# Residue replacements in a minibinder against a DUF4258 protein

The target was the DUF4258 domain-containing protein from Microbacterium enclense.

Target sequence: MARLTGHVLTRAAQRGVSEALIKQVVQNGVRTAGNKGTSVFTQGSGRNKIRVGVDNRTGDIITVTKG

Starting binder sequence: MSVKRFVINYVLRKARGKRLSKKEALRLVREGVEEYKRRTGMSPKKAEYEIDDFEDAVTMFFIMNGAEVSAEKLVRFFEDVFGD

Predicted starting complex, target first:
């Protein structure tokens, strides 16, 4: 699990989404329910829109997109 | 043509009018990147980077939408995320 989380953070950083920005989006973004016990936190618009998928049971970051 | 546009076109061409599971969508993305690599000589390292990029988007899409979703909706999401 920690290794998979590290891969997600590394890929997000390569796209210009720092871990600090991810935490900000989870804390301050608009939450919507995702499938299978997940949440999607969204902040921003257009090309700066950031989505963070989170497993509600573990708190793990599943995936991040920008755009 | 960019790798992003090529793969989006590939997925639409292969799956137009069909519903896709996450597994099927991931397969098509990998196939598209590998075909682009074959045609253009793109390095294996860049190909894996592009596959990872698409896989992040596919994972997000299926979190948001469900177990099987139309190929056209997936392609529209790719266009939103990748700017094509």

All structures and effects on binding described here were computed predictions, presumably reasonable but never measured.

## Round 1: I63V

Binder I63, on helix 3, lay against target I62 and hydrogen-bonded through its backbone to target N35. Placed in the starting design, I63V left predicted binding about where it was.

Valine kept the backbone bonds but no longer reached target I62, so that contact alone was probably worth little. The starting design was retained.

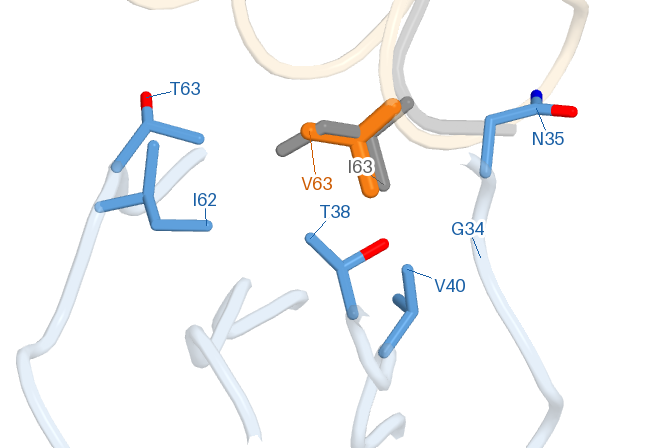
I63V near target N35, T38, V40 and I62, with the old side chain gray, the new one orange and target residues blue. Each close-up shows one of several predicted models, with close polar atoms joined by dashes; the discussion ignores those that don't recur across predictions.

## Round 2: I63L

The same isoleucine, between target N35 and I62, was replaced with its isomer leucine. With I63L in place, the binder was predicted to outperform the starting design, and it became the best design so far.

Leucine kept the old contacts and added target T38 and V40. Nearby, binder M64 also reached target V40, and the backbone of binder N65 bonded to target N35. Leucine branches farther from the backbone, which likely let it cover more of the target's sheet while sitting comfortably in a helix.

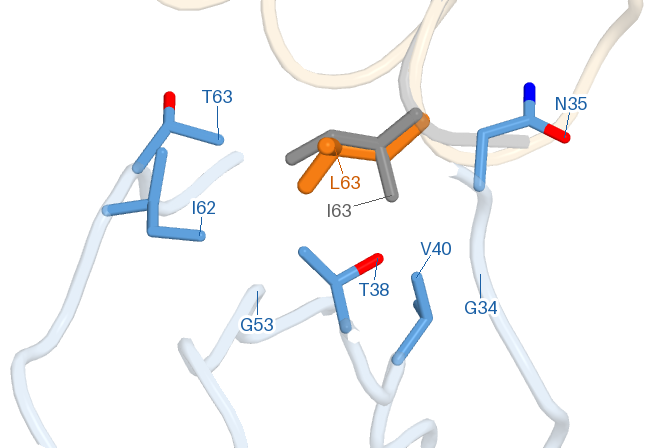
I63L among target N35, T38, V40, G53 and I62.

## Round 3: M64K and D80F

Binder M64 rested on target V40 and R51, while binder D80, on helix 4, only grazed target G67. The prediction for M64K with D80F was a large loss of binding, and the pair was dropped.

The variant could not be placed reliably on the target. Lysine would have put a positive charge between a valine and an arginine, a plausible cause, although the phenylalanine may have contributed.

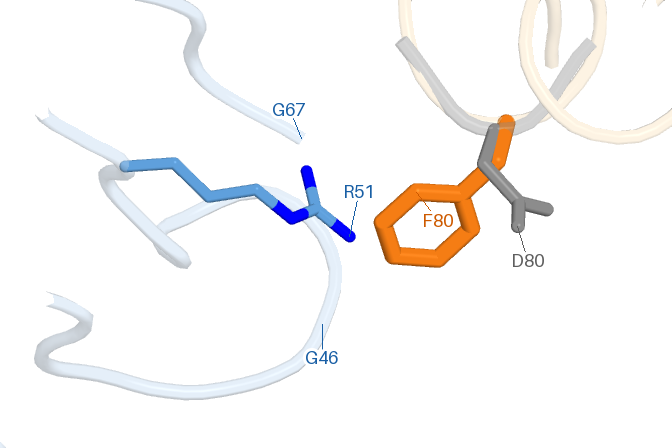
D80F near target G46, R51 and G67, with the variant laid onto the earlier design's pose.

## Round 4: F62Y and V81I

Binder F62, on helix 3, made a backbone hydrogen bond to target N35. Binder V81, on helix 4, was just within reach of target R51, T65, K66 and G67. With F62Y and V81I, modelled affinity was higher than that of the best design so far, and both were carried forward.

Tyrosine kept the backbone bond and isoleucine settled against target G67, while binder Y49 lost its contact with target Q14. The extra carbon at position 81 may have closed a small gap, but the two replacements were not tested apart.

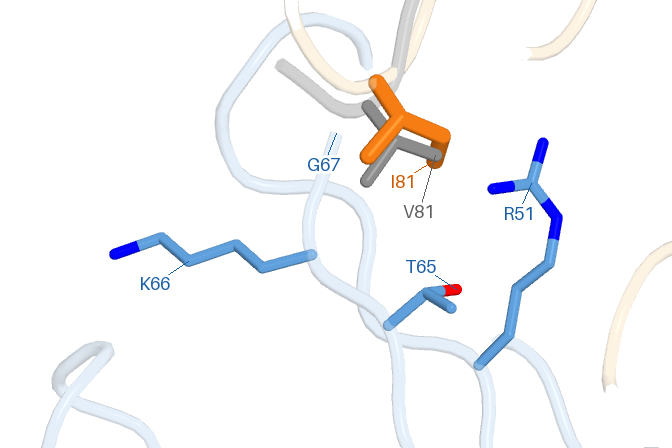
V81I beside target R51, T65, K66 and G67.

## Round 5: D52E and I81L

Binder D52, on helix 3, leaned on target R11, and binder I81 on target G67. Taken together, D52E and I81L appeared neutral for predicted binding, and neither was kept.

Glutamate still met target R11, and leucine touched target T65 as well as G67. Both replacements preserved the side chain's character, which probably explained why so little changed.

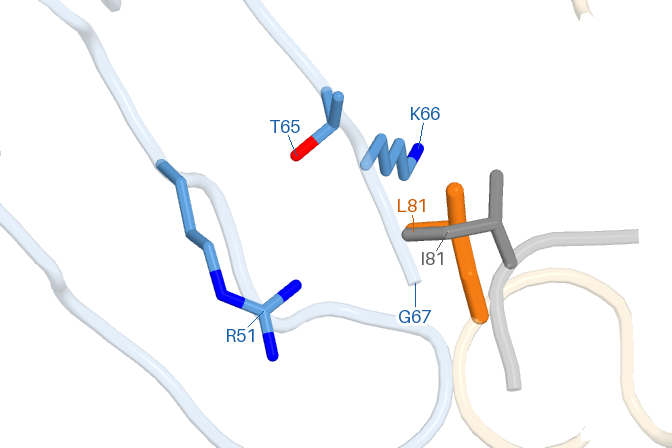
I81L beside target R51, T65, K66 and G67.

## Round 6: D56A and N65E

Binder D56, on helix 3, lay against target R11, formed salt bridges with target R11 and R15, and bonded through its backbone to target T63. The backbone of binder N65, in the following loop, bonded to target N35. The computed effect of D56A with N65E was an improvement, and this variant became the best design so far.

Both backbone bonds survived. Alanine gave up the arginine contacts, but binder D52 gained a salt bridge with target R15. Neighbouring acids may have been enough to satisfy the arginines, while alanine favored the helix and was easier to bury than a carboxylate. This round alone could not assign the credit.

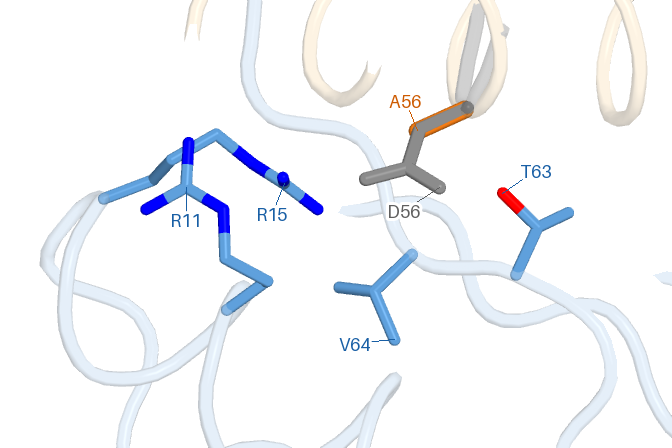
D56A facing target R11, R15, T63 and V64.

## Round 7: M60L and E65R

Binder M60 spread from helix 3 across target V40, R51, V52, T63, V64 and T65, and binder E65 held the backbone bond to target N35. Introducing M60L and E65R shifted predicted binding sharply for the worse, so both were discarded.

No dependable binding arrangement emerged. Branched leucine may have fitted poorly where flexible methionine had followed the sheet, or the added positive charge may have been unwelcome at an arginine-rich site.

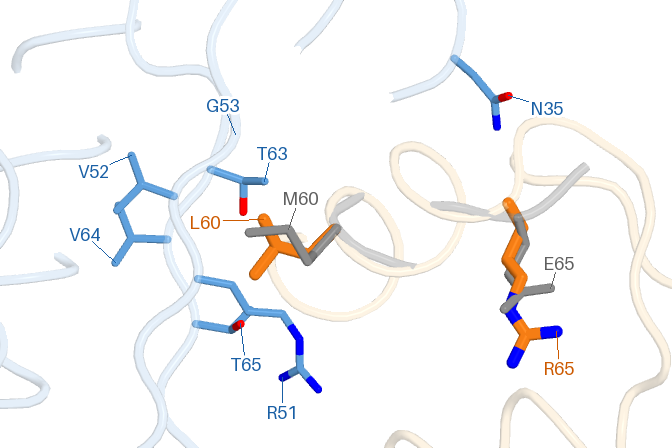
M60L and E65R overlaid on the earlier pose, near target N35, R51, V52, T63 and T65.

## Round 8: D53Q and I81R

Binder D53, on helix 3, formed salt bridges with target R11 and R15, and binder I81 rested on target G67. With D53Q and I81R, the binder was expected to fall far short of the best design so far, which stayed unchanged.

Glutamine only brushed target Q14 and R15. The new arginine contacted target T65 and bonded to the backbone of target K66, but came close to target R15, and binder F77 lost target R51. Missing salt bridges and repulsion between like charges probably outweighed the added contacts.

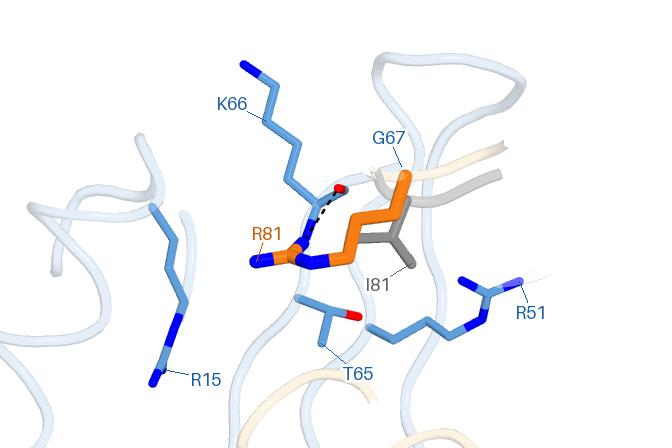
I81R among target R15, R51, T65, K66 and G67.

## Round 9: F77R and G83K

Binder F77, on helix 4, lay against target R51, and binder G83, in the terminal loop, skimmed target R47. The prediction for F77R with G83K was much weaker binding, and neither was adopted.

Neither new residue held a stable contact with the target. Binder M64 also lost target V40, and binder I81 lost target G67. Exchanging an aromatic ring for a positive charge beside target R51 may have loosened this whole side, though F77R was not tested alone.

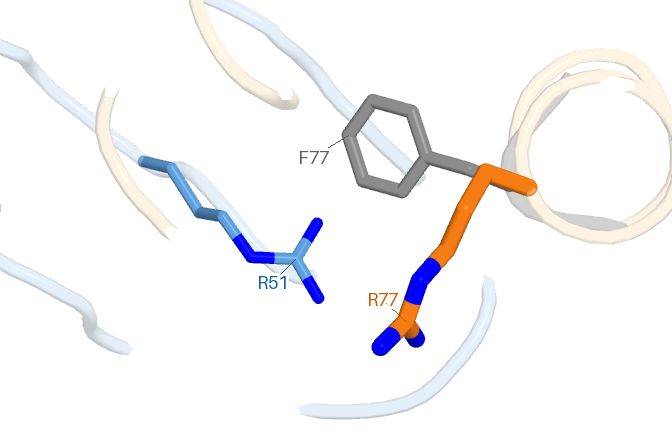
F77R next to target R51.

## Round 10: E65N and R76D

Binder E65 bonded through its backbone to target N35, whereas binder R76, on helix 4, had no consistent target partner. With E65N and R76D, modelled affinity was about that of the best design so far, which was retained.

The restored asparagine kept the backbone bond, and the aspartate also found no partner. This hinted that D56A had mattered more than N65E in round 6, unless R76D masked a loss here.

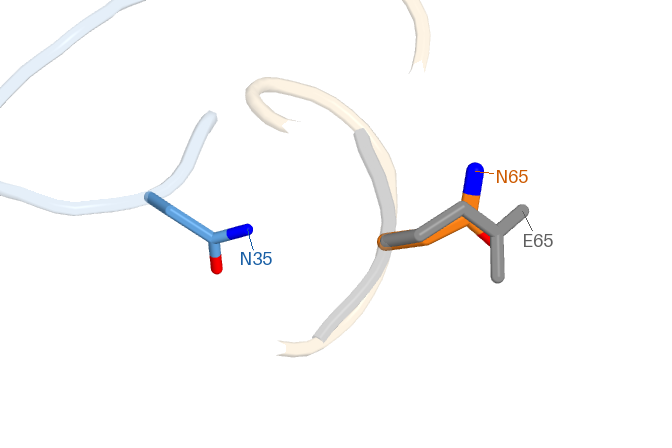
E65N next to target N35.

## Round 11: E79F

Binder E79, on helix 4, made only glancing contact with target R47. On its own, E79F appeared neutral in the prediction and was not kept.

The ring made no lasting contact with the target, suggesting that this position was too peripheral for added hydrophobic surface to help.

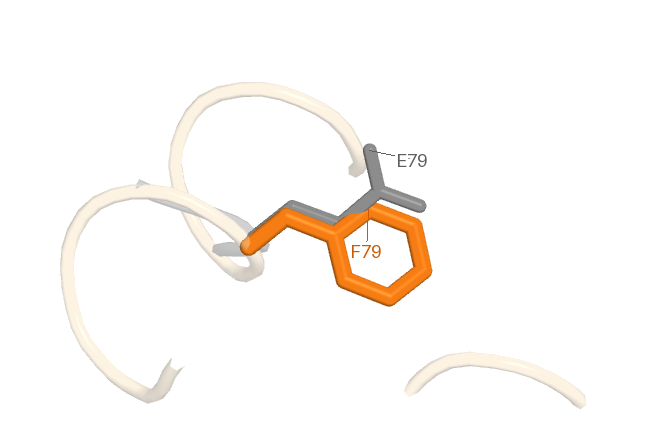
E79F, with no target residue close enough to be drawn.

## Round 12: A56V

Binder A56 engaged the target through its backbone bond to T63. Judged against the best design so far, the computed effect of A56V was a large reduction in binding, so alanine stayed.

The variant had no well-defined position on the target. Size alone seemed an incomplete explanation, since aspartate had been accommodated here. Valine branches right beside the backbone, and may have crowded the target or strained the helix without offering aspartate's salt bridges.

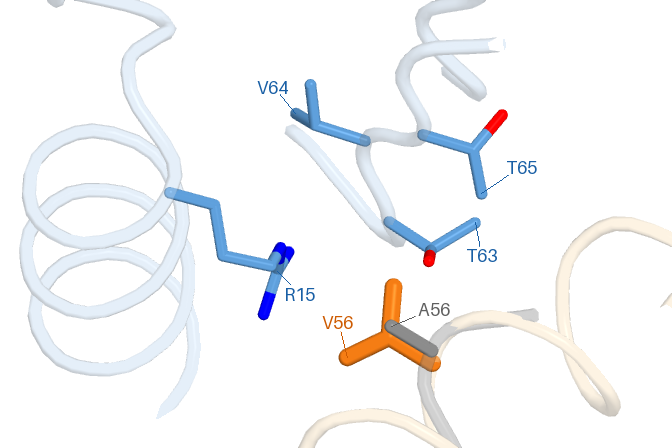
A56V overlaid on the earlier pose, near target R15, T63, V64 and T65.

## Round 13: A56Y and L63A

Binder A56 bonded to target T63, while binder L63 covered target T38, V40 and I62 and bonded to target N35. Together, A56Y and L63A shifted predicted binding far in the unfavorable direction and were set aside.

The structure of the complex was uncertain. Tyrosine was plausibly too bulky for position 56, and alanine too short to cover leucine's patch. Either might have sufficed.

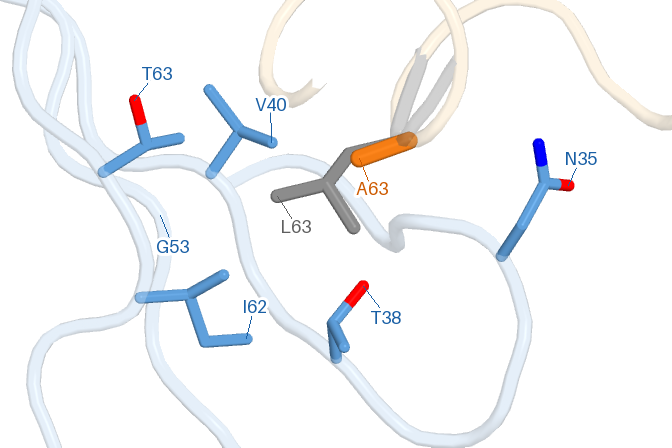
L63A overlaid on the earlier pose, near target N35, T38, V40 and I62.

## Round 14: D52S and D53N

Binder D52 and D53 both formed salt bridges with target R11 and R15, and D52 also hydrogen-bonded to target H7. With D52S and D53N, the binder was predicted to underperform the best design so far by a wide margin, and both aspartates stayed.

No convincing complex was found. With position 56 already alanine, these replacements removed the remaining acids paired with the two arginines, and neutral polar groups apparently could not stand in.

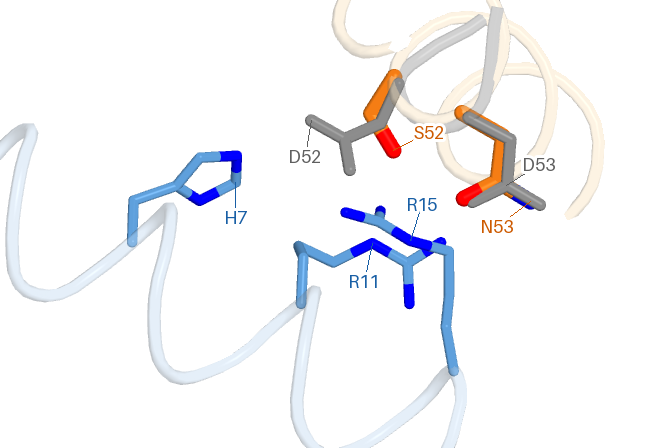
D52S and D53N overlaid on the earlier pose, facing target H7, R11 and R15.

## Round 15: L63Q and F77M

The side chain of binder L63 sat on target T38, V40 and I62, and that of binder F77 on target R51. L63Q with F77M was predicted to reduce binding greatly, and the pair was dropped.

The binder's placement was too uncertain to read contacts from. Glutamine would have brought an amide onto a largely nonpolar patch, and methionine lacked a flat ring to lay against the arginine, so both were suspects.

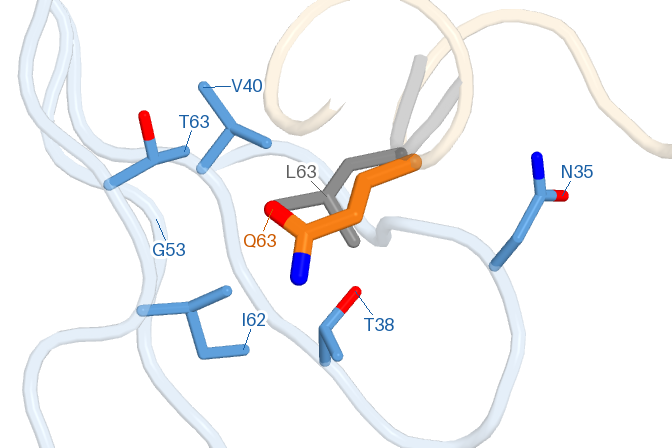
L63Q overlaid on the earlier pose, near target N35, T38, V40 and I62.

## Round 16: A57E and D80L

Binder A57, on helix 3, lightly touched target T65, and binder D80 by now made a backbone hydrogen bond to target R47. With A57E and D80L, expected affinity was far lower than that of the best design so far, and neither was kept.

There was no reliable complex to explain the loss. Glutamate may have been too large for alanine's space. As in round 3, removing an acid near target R47 and R51 may also have had a cost.

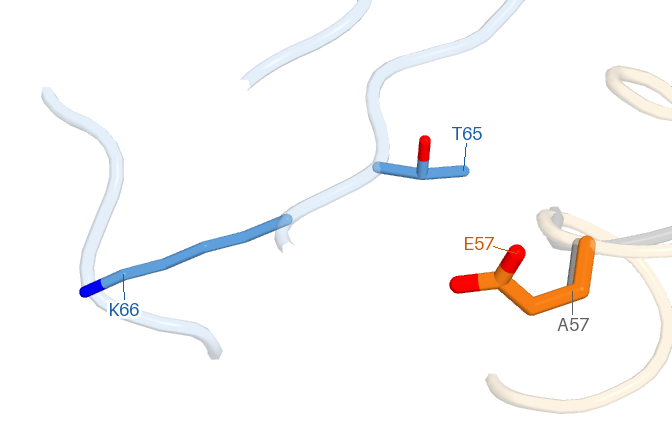
A57E near target T65 and K66.

## Round 17: D52S and G66N

Binder D52 engaged target H7, R11 and R15, while binder G66, in the loop after helix 3, scarcely reached target N35. Taken together, D52S and G66N appeared to disfavor predicted binding strongly and were not adopted.

Again the binder could not be positioned with confidence. Both variants containing D52S had fared badly, which pointed to the lost carboxylate, although replacing glycine could also have strained the loop.

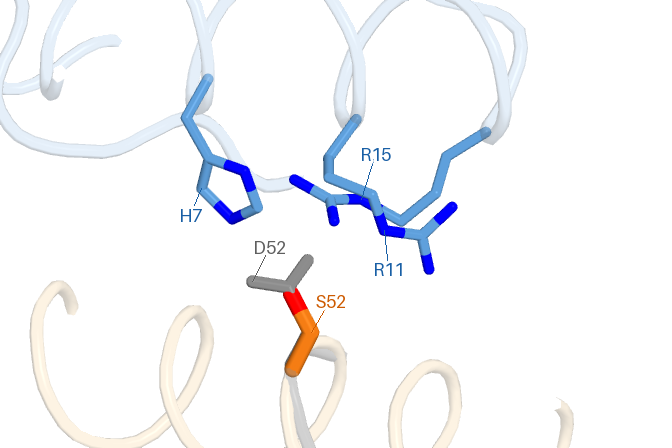
D52S overlaid on the earlier pose, facing target H7, R11 and R15.

## The design with D56A, F62Y, I63L, N65E and V81I

The best design overall came from round 6. It had a confidently modelled interface and was predicted to bind far better than the starting design.

Final binder sequence: MSVKRFVINYVLRKARGKRLSKKEALRLVREGVEEYKRRTGMSPKKAEYEIDDFEAAVTMFYLMEGAEVSAEKLVRFFEDIFGD

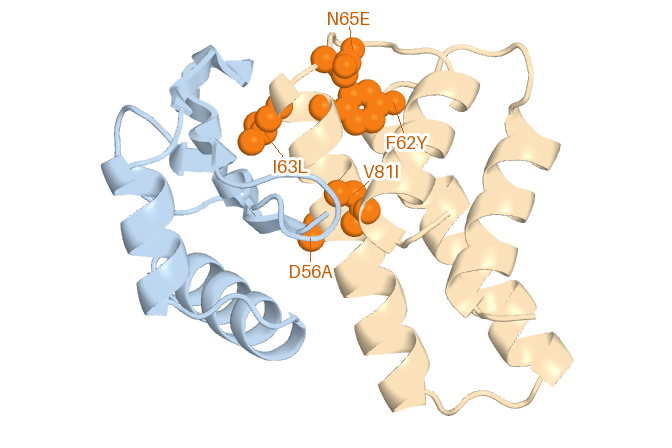
The whole final complex, with the target pale blue, the binder pale orange and side chains that differ from the start as orange spheres.

The predictions favored a binder whose helix 3 offered acids to the target's helical arginines and nonpolar side chains to its sheet. Binder D52 and D53 paired with target R11 and R15, with binder Y49 also lying against R11. Binder T59, M60, L63 and M64 covered the sheet around target V40, R51, I62 and T63. Leucine at 63 did better than isoleucine or valine, and was the only gain traced to a single replacement. Alanine was the preferred residue at 56, between the acidic and nonpolar patches.

Binder positions 62, 63 and 65 held target N35 through their backbones, so local shape probably mattered more than side chain identity for those bonds. On helix 4, the predictions favored keeping aromatic F77 against target R51, and isoleucine or leucine at 81 against target G67. Changes at binder positions 76 and 79 made little apparent difference.

The clearest thing to avoid was valine at binder position 56. Other warnings came from paired replacements and were less certain. The predictions disfavored variants that neutralized binder D52, D53 or D80, replaced M60 or G66, made position 63 small or polar, put tyrosine at 56 or glutamate at 57, or added positive charge near the target's arginines.